# A minibinder against a hemerythrin-like domain

This site on a hemerythrin-like domain-containing protein from Planctomycetota mixes exposed hydrophobic side chains with arginines and histidines. A binder has to cover the nonpolar surface without leaving buried charges unpaired.

Target: MEHRILDHVKQALRVTLDWKAPAIGMPRKMASVQFTTKSFARHLLRMMDLEEQDGYMAVVLEEKPHLEHRVRQLERQHRNFRNTLGELAPHIEAMQALPEDEFEFISSRILELLDRVDQHDLEEVELLQETLLCDVGGEG

Starting binder: SEDDWLYTLEDLYELLMFLVIIIDFEEMAGSKDPEDDEELVDRAYSIAEEKYREFEEEHGFDEFTEDELEEIVRELADEIIEELQ

Computed backbone of the complex, before any changes:
């Protein structure tokens, strides 16, 4: 799993988004946010593809079928992330040409996505911890 | 599973640029002379791009484990910071 590299990308993106720019100027902030968001999107999409193909979801469904609703919830979150990235993509490509108020709006959307991805990662850890616990069988 | 997590030269480039982006943020956030600090930061980007290009030319099409990539980034980051001083 590529968690450490994605963590570095998320950290850099949060730094650029939090950048309070009277000293730096908006063009530099826009360029940095654009570059880092494109990297974030690439790594997030790769992570979701890997998790869905040969990752934890199939294991959980076979070992702990009663957790199926949790797996389906995480799959829906993956679709939501893909949809959000698709909606943002044209704005990210044109980011340096955006009016300042549109840039701020798109930046807030990116931050909201980052927060949802962090929450999604916590839910994944919790699911995996529950899957690795002893079976909850009557005979057990 | 280690084969599923191999990284490329594109990942190296991005991580080097993230270092410079963080330097940019730190230098400009406290700046009292923005023109001098902007020139320093522009130089940092140039050095990072040069270090990436030199590495790419020596190593061609490389694939890295996560640990290998982080070690290479650390070594190149140290060189970039040293040249800025």
């Amino acid at each position: 799993m590529e968690h450490r590299i994605l963590d570095h990308v998320k950290q850099a993106l949060r730094v650029t988004l939090d950048w309070k720019a009277p000293a730096i100027g908006m063009p530099r902030k826009m360029a940095s946010v654009q570059f880092t968001t494109k990297s974030f999107a690439r790594h997030l999409l790769r992570m979701m593809d890997l998790e869905e193909q040969d990752g934890y979801m199939a294991v959980v469904l076979e070992e702990k079928p009663h957790l199926e609703h949790r797996v389906r919830q995480l799959e829906r979150q993956h679709r939501n992330f893909r949809n959000t990235l698709g909606e943002l993509a044209p704005h990210i490509e044109a980011m340096q040409a955006l009016p300042e108020d549109e840039f701020e709006f798109i930046s807030s959307r990116i931050l909201e996505l980052l927060d949802r991805v962090d929450q999604h990662d916590l839910e994944e850890v919790e699911l995996l911890q529950e899957t690795l616990l002893c079976d909850v069988g009557g005979e057990g | 599973s280690e084969d599923d997590w191999l990284y490329t030269l594109e990942d190296l480039y991005e991580l080097l640029m993230f270092l410079v982006i963080i330097i940019d943020f730190e230098e400009m956030a406290g700046s009292k002379d923005p023109e001098d600090d902007e020139e320093l930061v522009d130089r940092a980007y140039s050095i990072a791009e040069e270090k990436y290009r030199e590495f790419e030319e020596e190593h061609g099409f490389d694939e890295f484990t996560e640990d290998e990539l982080e070690e290479i980034v650390r070594e190149l980051a140290d060189e970039i910071i040293e040249e800025l001083q």

Every structure and outcome here comes from computation, with nothing measured experimentally. Each mutant is built on, and compared with, the incumbent, the best design so far. Residues belong to the binder unless assigned to the target.

## Helices 2 and 3 and the target arginines

V41L/D67Y changes Val41, which grazes target Arg28, and Asp67, which forms a salt bridge with target Arg4. The predicted effect is strongly negative, and no reliable complex emerges. The lost charge or the bulkier leucine could be responsible.

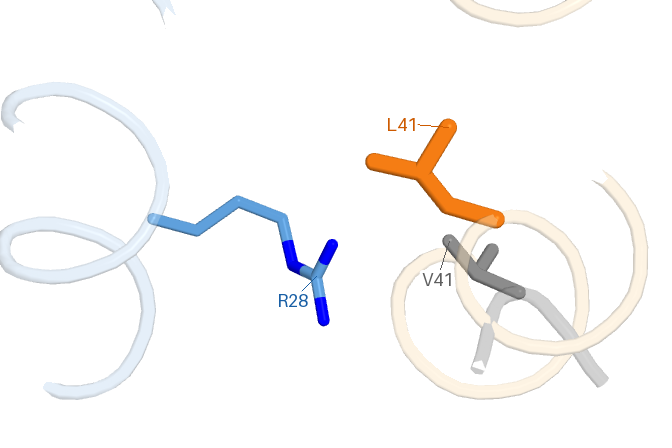
V41L beside target Arg28, with the old side chain gray, the new one orange and the target blue. Dashes in these pictures mark polar contacts in a single prediction; only those that persist from model to model count as bonds in the text.

D11Y/E66Y/E70L replaces three carboxylates: Asp11 meets target Arg42 and His43, Glu66 target Arg4 and Ile5, and Glu70 target Arg4 and His8. This is a far poorer predicted binder, without a dependable placement. Losing so much charge pairing and hydrogen bonding probably outweighs any added hydrophobic surface.

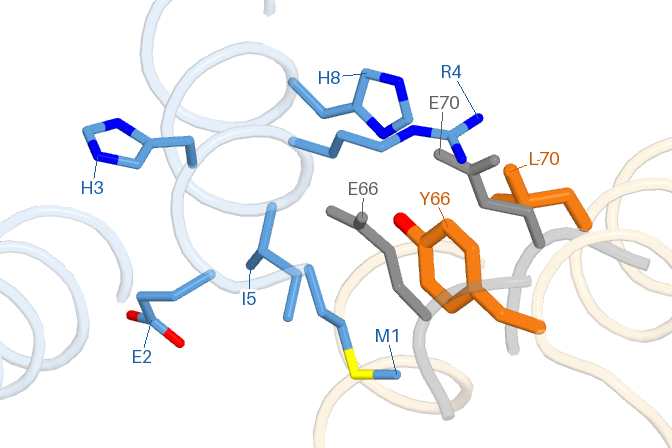
E66Y and E70L near target Arg4, Ile5 and His8.

W5I/I22K/E70I alters Trp5, which lies against target Leu50, Ile22, which has no consistent partner, and Glu70 again. The predicted effect is positive, and the mutant becomes the incumbent. Binder Ile5 keeps the contact with target Leu50, Lys22 stays free, and Ile70 rests on target Arg4 and Ile5. Nonpolar packing may compensate for Glu70's polar bonds, though no substitution can be credited alone.

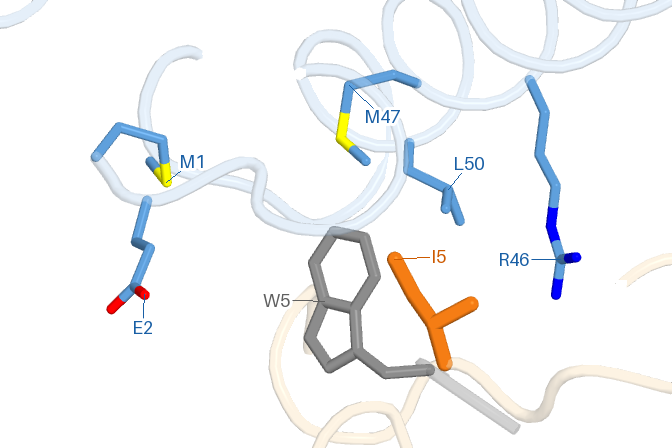
W5I near target Arg46, Met47 and Leu50.

## The N-terminal loop and helix 1

M17Q changes a methionine lying against target Phe35. The result is a poorer predicted binder. Gln17 still touches the ring, but a polar amide probably suits it less than a thioether does. Elsewhere, Tyr7 gains packing with target Arg46, and Glu10 loses packing with target Arg42.

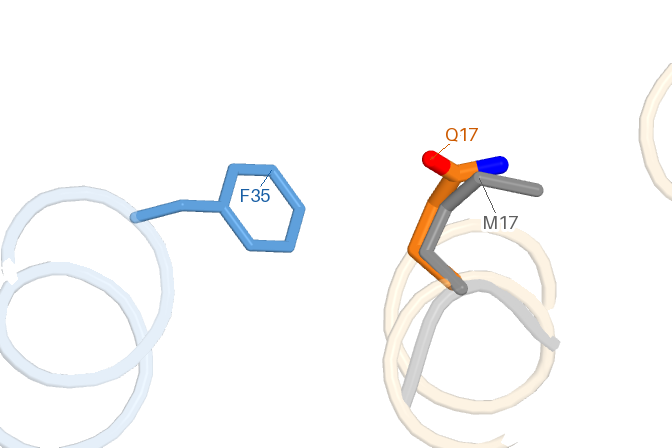
M17Q beside target Phe35.

In E2D/E10Q/Y13D, the original residues touch target Met1, Arg42 and Phe35, respectively. The predicted effect is large and negative, leaving the binding mode uncertain. Neutralizing Glu10's salt bridge and putting a charge beside a phenyl ring are both plausible costs.

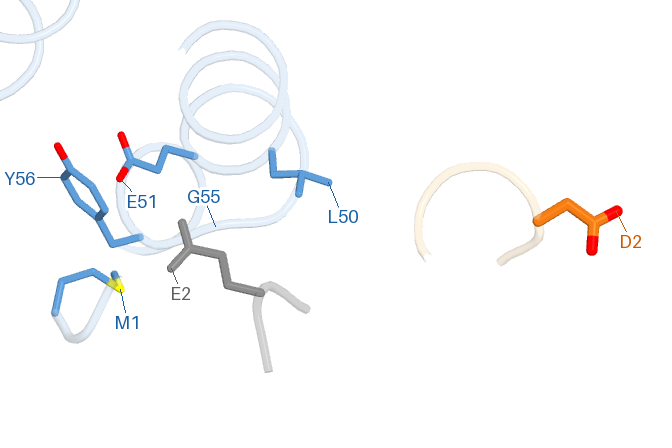
E2D, overlaid on the earlier design's pose, near target Met1, Leu50 and Glu51.

L6S/Y7Q/K22Q replaces Leu6, whose backbone hydrogen-bonds to target Arg46, Tyr7, which leans on target Ile5, and the unpartnered Lys22. The mutant is a much poorer predicted binder and cannot be placed reliably. The polar replacements may deprive the loop of packing that holds it in position.

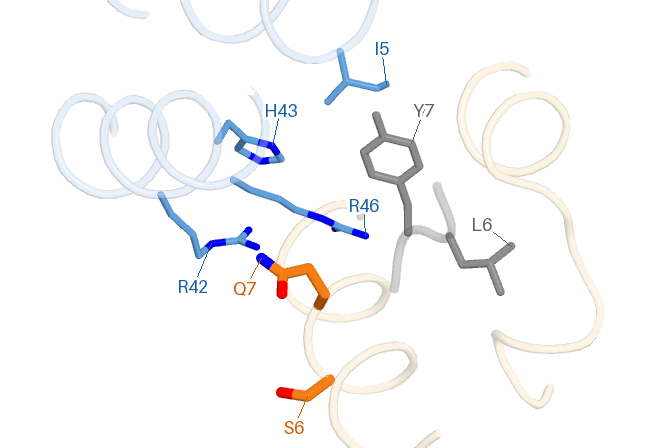
Y7Q and L6S, overlaid on the earlier design's pose, with target Ile5, Arg42, His43 and Arg46.

Y7L/D11E/F25M changes Tyr7 at target Ile5, Asp11 at target Arg42 and His43, and Phe25 at target Val15 and Trp19. Its predicted effect is strongly negative, with no trustworthy complex. Charge and hydrophobic character are broadly preserved, which suggests that shape matters at one or more of these positions.

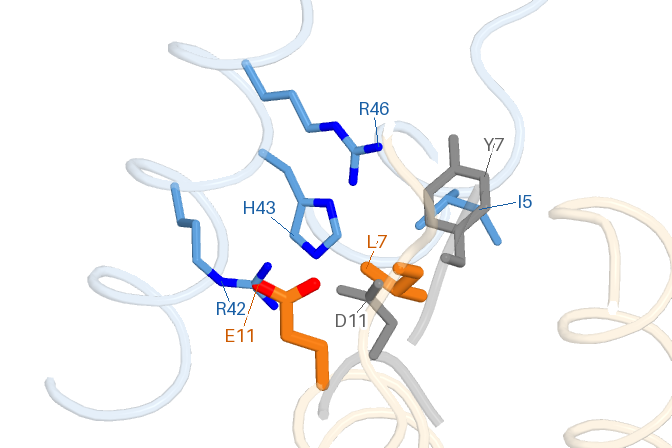
D11E and Y7L, overlaid on the earlier design's pose, with target Ile5, Arg42, His43 and Arg46.

L15F/V41A alters light contacts, those of Leu15 with target Ile5 and His8 and of Val41 with target Arg28. A far poorer predicted binder results, its orientation unresolved. The phenyl ring may crowd the interface, although this pair alone cannot assign the cause.

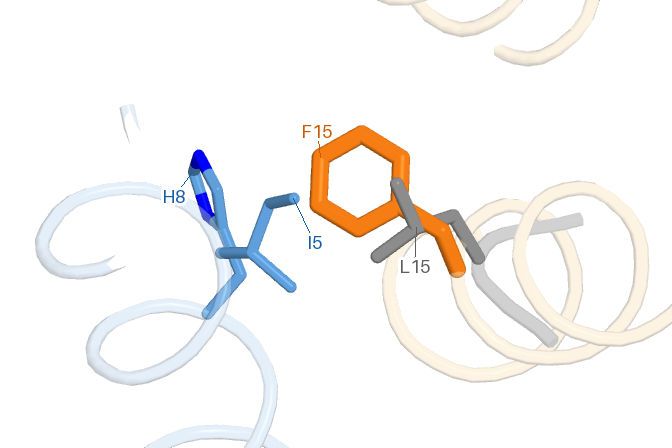
L15F beside target Ile5 and His8.

F18V/L19M replaces Phe18, which contacts target Val9, Ala12, Phe35, Thr36 and Ser39, and Leu19, which lacks a regular partner. This is a better predicted binder and the new incumbent. Val18 retains target Val9 and Phe35, while Met19 reaches target His8. Tyr7, Leu15 and Lys22 gain packing with target Arg46, Ile5 and Ala12, respectively, although Glu10 releases target Arg42 and Asp11 loses its hydrogen bond to target His43. A smaller residue at 18 may let the helix settle differently, but its contribution cannot be separated from Met19's.

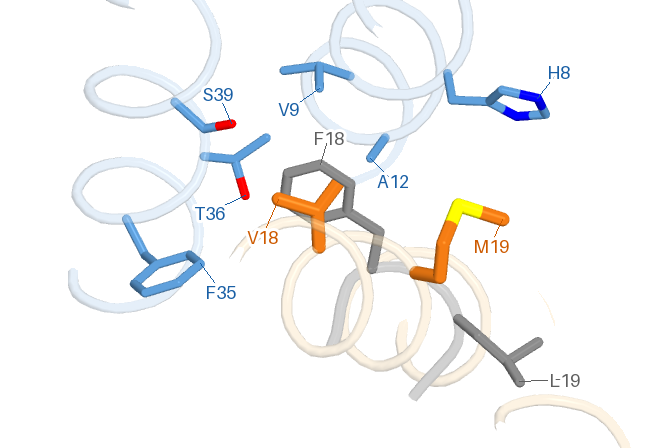
F18V and L19M among target His8, Val9, Ala12 and Phe35.

## The two ends of helix 1

F25Y/A29K/E66D changes Phe25, now surrounded by target Val15, Thr16, Trp19, Arg28, Lys29 and Ser32. It also replaces Ala29, which brushes target Trp19, and Glu66, which hydrogen-bonds to the backbone of target Arg4 and Ile5. The predicted effect is sharply negative, and no credible arrangement is found. A buried hydroxyl, a lysine near basic target residues, or an acid too short to reach the backbone could each explain it.

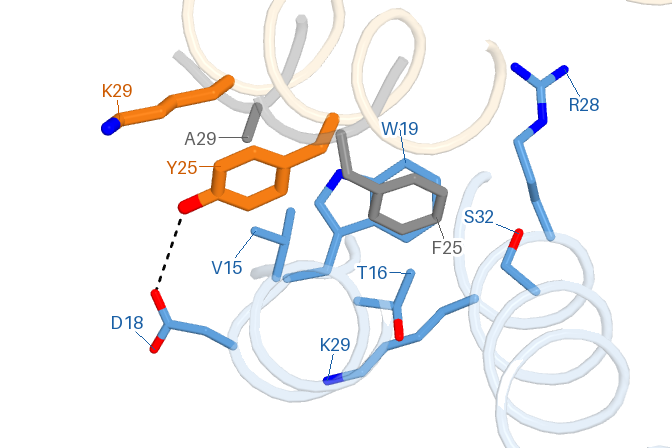
F25Y and A29K near target Val15, Trp19, Arg28 and Lys29.

D11N substitutes an amide for the carboxylate that now pairs with target Arg42 and Arg46. It gives a far poorer predicted binder with no reliable placement. Because asparagine is nearly the same size as aspartate, the missing charge is the likely cause.

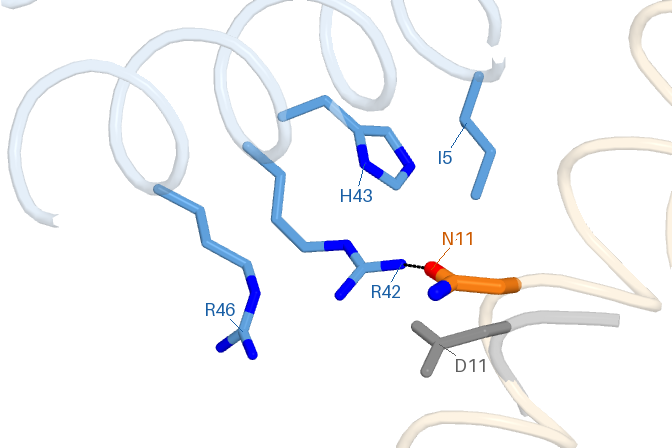
D11N with target Ile5, Arg42, His43 and Arg46.

E2N/D11E changes Glu2, currently without a stable contact, and lengthens the same arginine-paired acid. The predicted effect is strongly negative. Yet Glu11 keeps its salt bridges, Asn2 touches target Met1, and Lys22 hydrogen-bonds to target Gln11, while Glu26 leaves target Val15. These contacts do not explain so large a drop. Both mutants containing D11E fare badly, hinting that length matters, but neither isolates it.

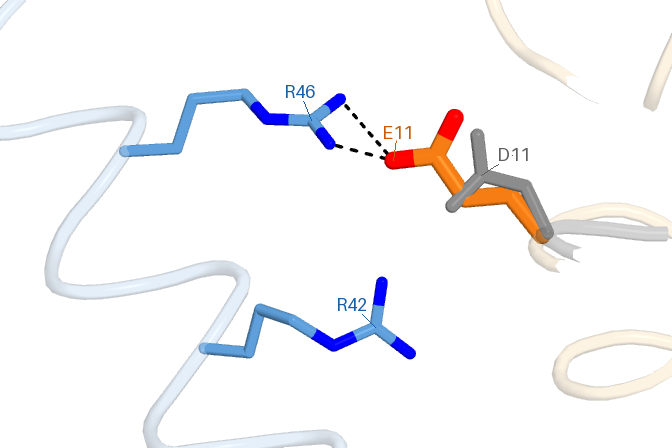
D11E beside target Arg42 and Arg46.

## Helix 2 and the edges of the interface

V41A, this time alone, shortens the valine resting on target Arg28. The predicted effect is positive, making this mutant the incumbent. Ala41 still touches that arginine, and Asp11 loses its salt bridge to target Arg46. The contacts show no obvious gain, though a methyl group may leave target Arg28 more room among the binder's acids. The result also points to L15F as the likely liability in L15F/V41A, albeit on a different background.

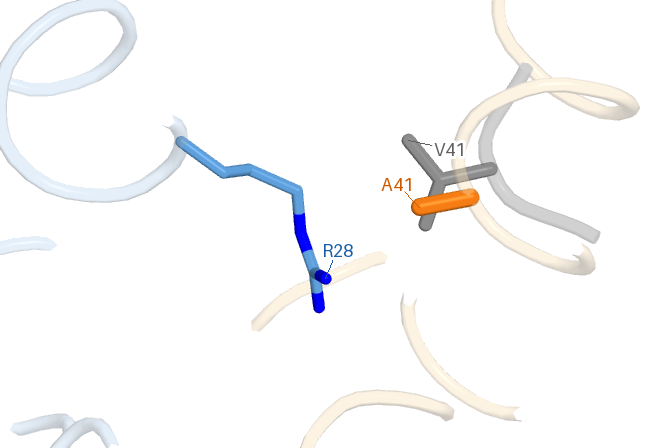
V41A beside target Arg28.

L40Y/G60A/L76I changes three residues with no sustained target contact. The mutant is a poorer predicted binder. The new side chains also stay off the target, but Met19, Phe25 and Ala29 lose target His8, Val15 and Trp19, respectively, while Met28 gains target Trp19 and Arg28. Altered packing within the binder may be shifting helix 1.

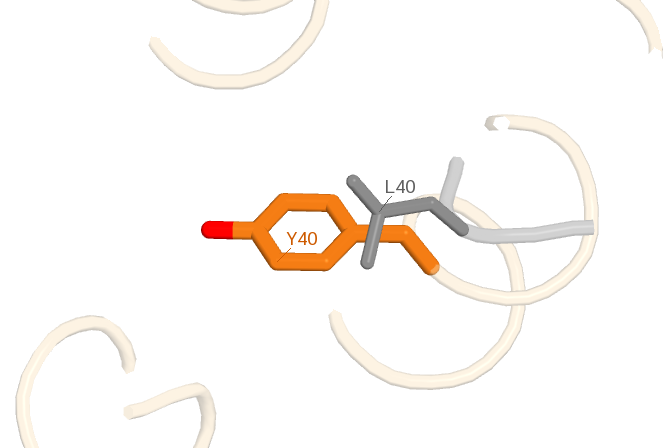
L40Y, with no target residue near enough to draw.

E2L/A44S/L69M replaces Glu2, which skims target Met1 and Asp54, the unpartnered Ala44, and Leu69, which grazes target Ile5. The predicted effect is about neutral, so the incumbent stays. Leu2 lies against target His3 and Leu50, Met69 against target Ile5, and Pro34 against target Pro22, while Asp11 regains target Arg46. These mostly peripheral additions may be too exposed to help, or may be offset by Ser44.

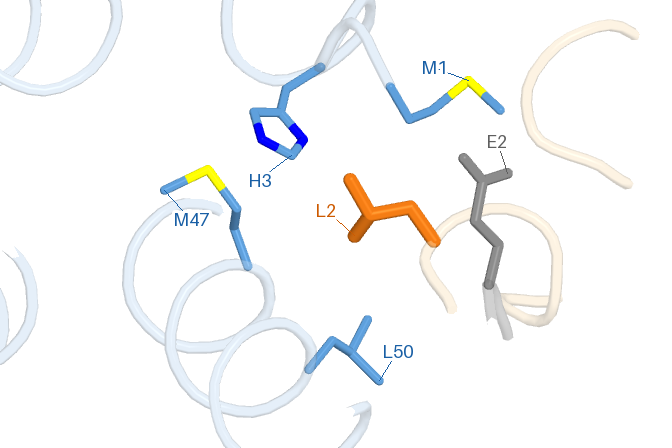
E2L near target Met1, His3 and Leu50, with the old binder overlaid on the new pose.

E2L/M17Q combines that Glu2 substitution with replacement of the methionine on target Phe35. It is a much poorer predicted binder. Leu2 meets target Met1 and Leu50, and Gln17 stays on the ring. Asp37 gains a backbone hydrogen bond with target Arg28, and Lys22 loses packing with target Gln11. Given its earlier showing alone, M17Q is the likelier cause, though the contacts do not account for the size of the loss.

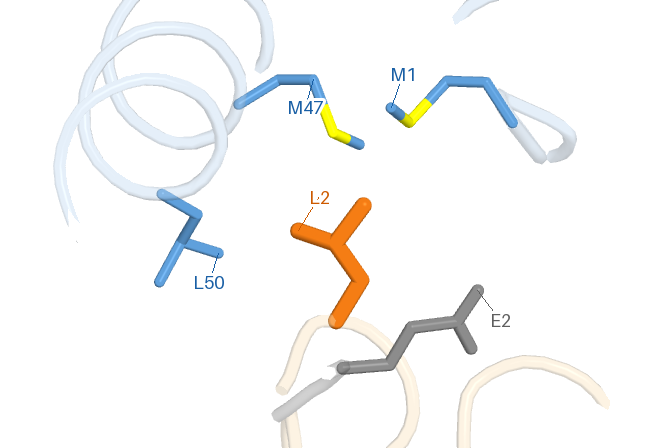
E2L near target Met1, Met47 and Leu50, with the old binder overlaid on the new pose.

I70Y puts an aromatic ring where isoleucine touches target Arg4 and Ile5. The predicted effect is negative. Tyr70 keeps target Arg4 but trades target Ile5 for His8, and Phe25 loses target Val15. The lost nonpolar packing apparently outweighs new salt bridges from Asp11 to target Arg46 and from Glu71 to target Arg4.

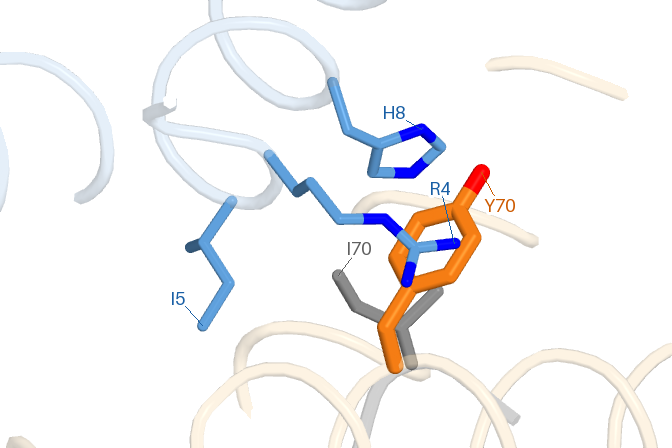
I70Y with target Arg4, Ile5 and His8.

## The whole interface

The best design carries W5I/F18V/L19M/I22K/V41A/E70I. It is a far better predicted binder than the start, with a confidently modelled interface.

Final binder: SEDDILYTLEDLYELLMVMVIKIDFEEMAGSKDPEDDEELADRAYSIAEEKYREFEEEHGFDEFTEDELIEIVRELADEIIEELQ

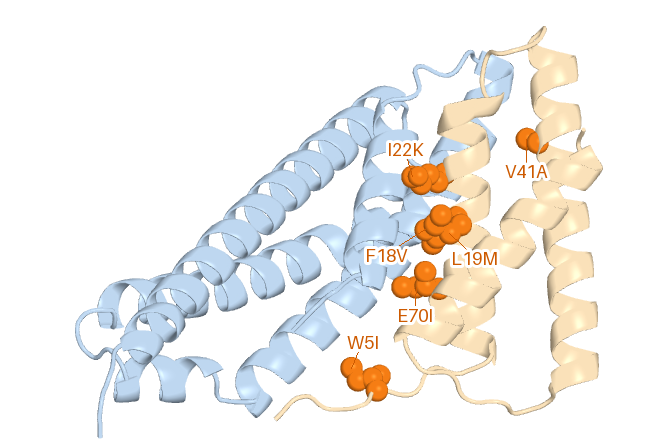
The final complex, with the target pale blue, the binder pale orange and side chains that differ from the start as orange spheres.

The predictions favor a nonpolar face on helix 1. Met17, Val18 and Ile21 gather around target Phe35, Leu15 and Met19 meet target Ile5 and His8, and Phe25 sits by target Val15 and Trp19. Tyr7 and Ile70 add cover for target Ile5. Modest size suits several positions: alanine over valine at 41, isoleucine over tyrosine at 70, and valine at 18 when accompanied by Met19.

Around this face, the predictions favor acids facing the arginines: Asp11 and Glu14 at target Arg42, Asp24, Asp37 and Glu38 at target Arg28, and Asp67 at target Arg4, with Glu66 holding the nearby target backbone. They argue against neutralizing Asp11 or placing glutamine at 17 and, less certainly, against lengthening Asp11 or enlarging Leu15. Extra contacts at the edges do not by themselves ensure better predicted binding.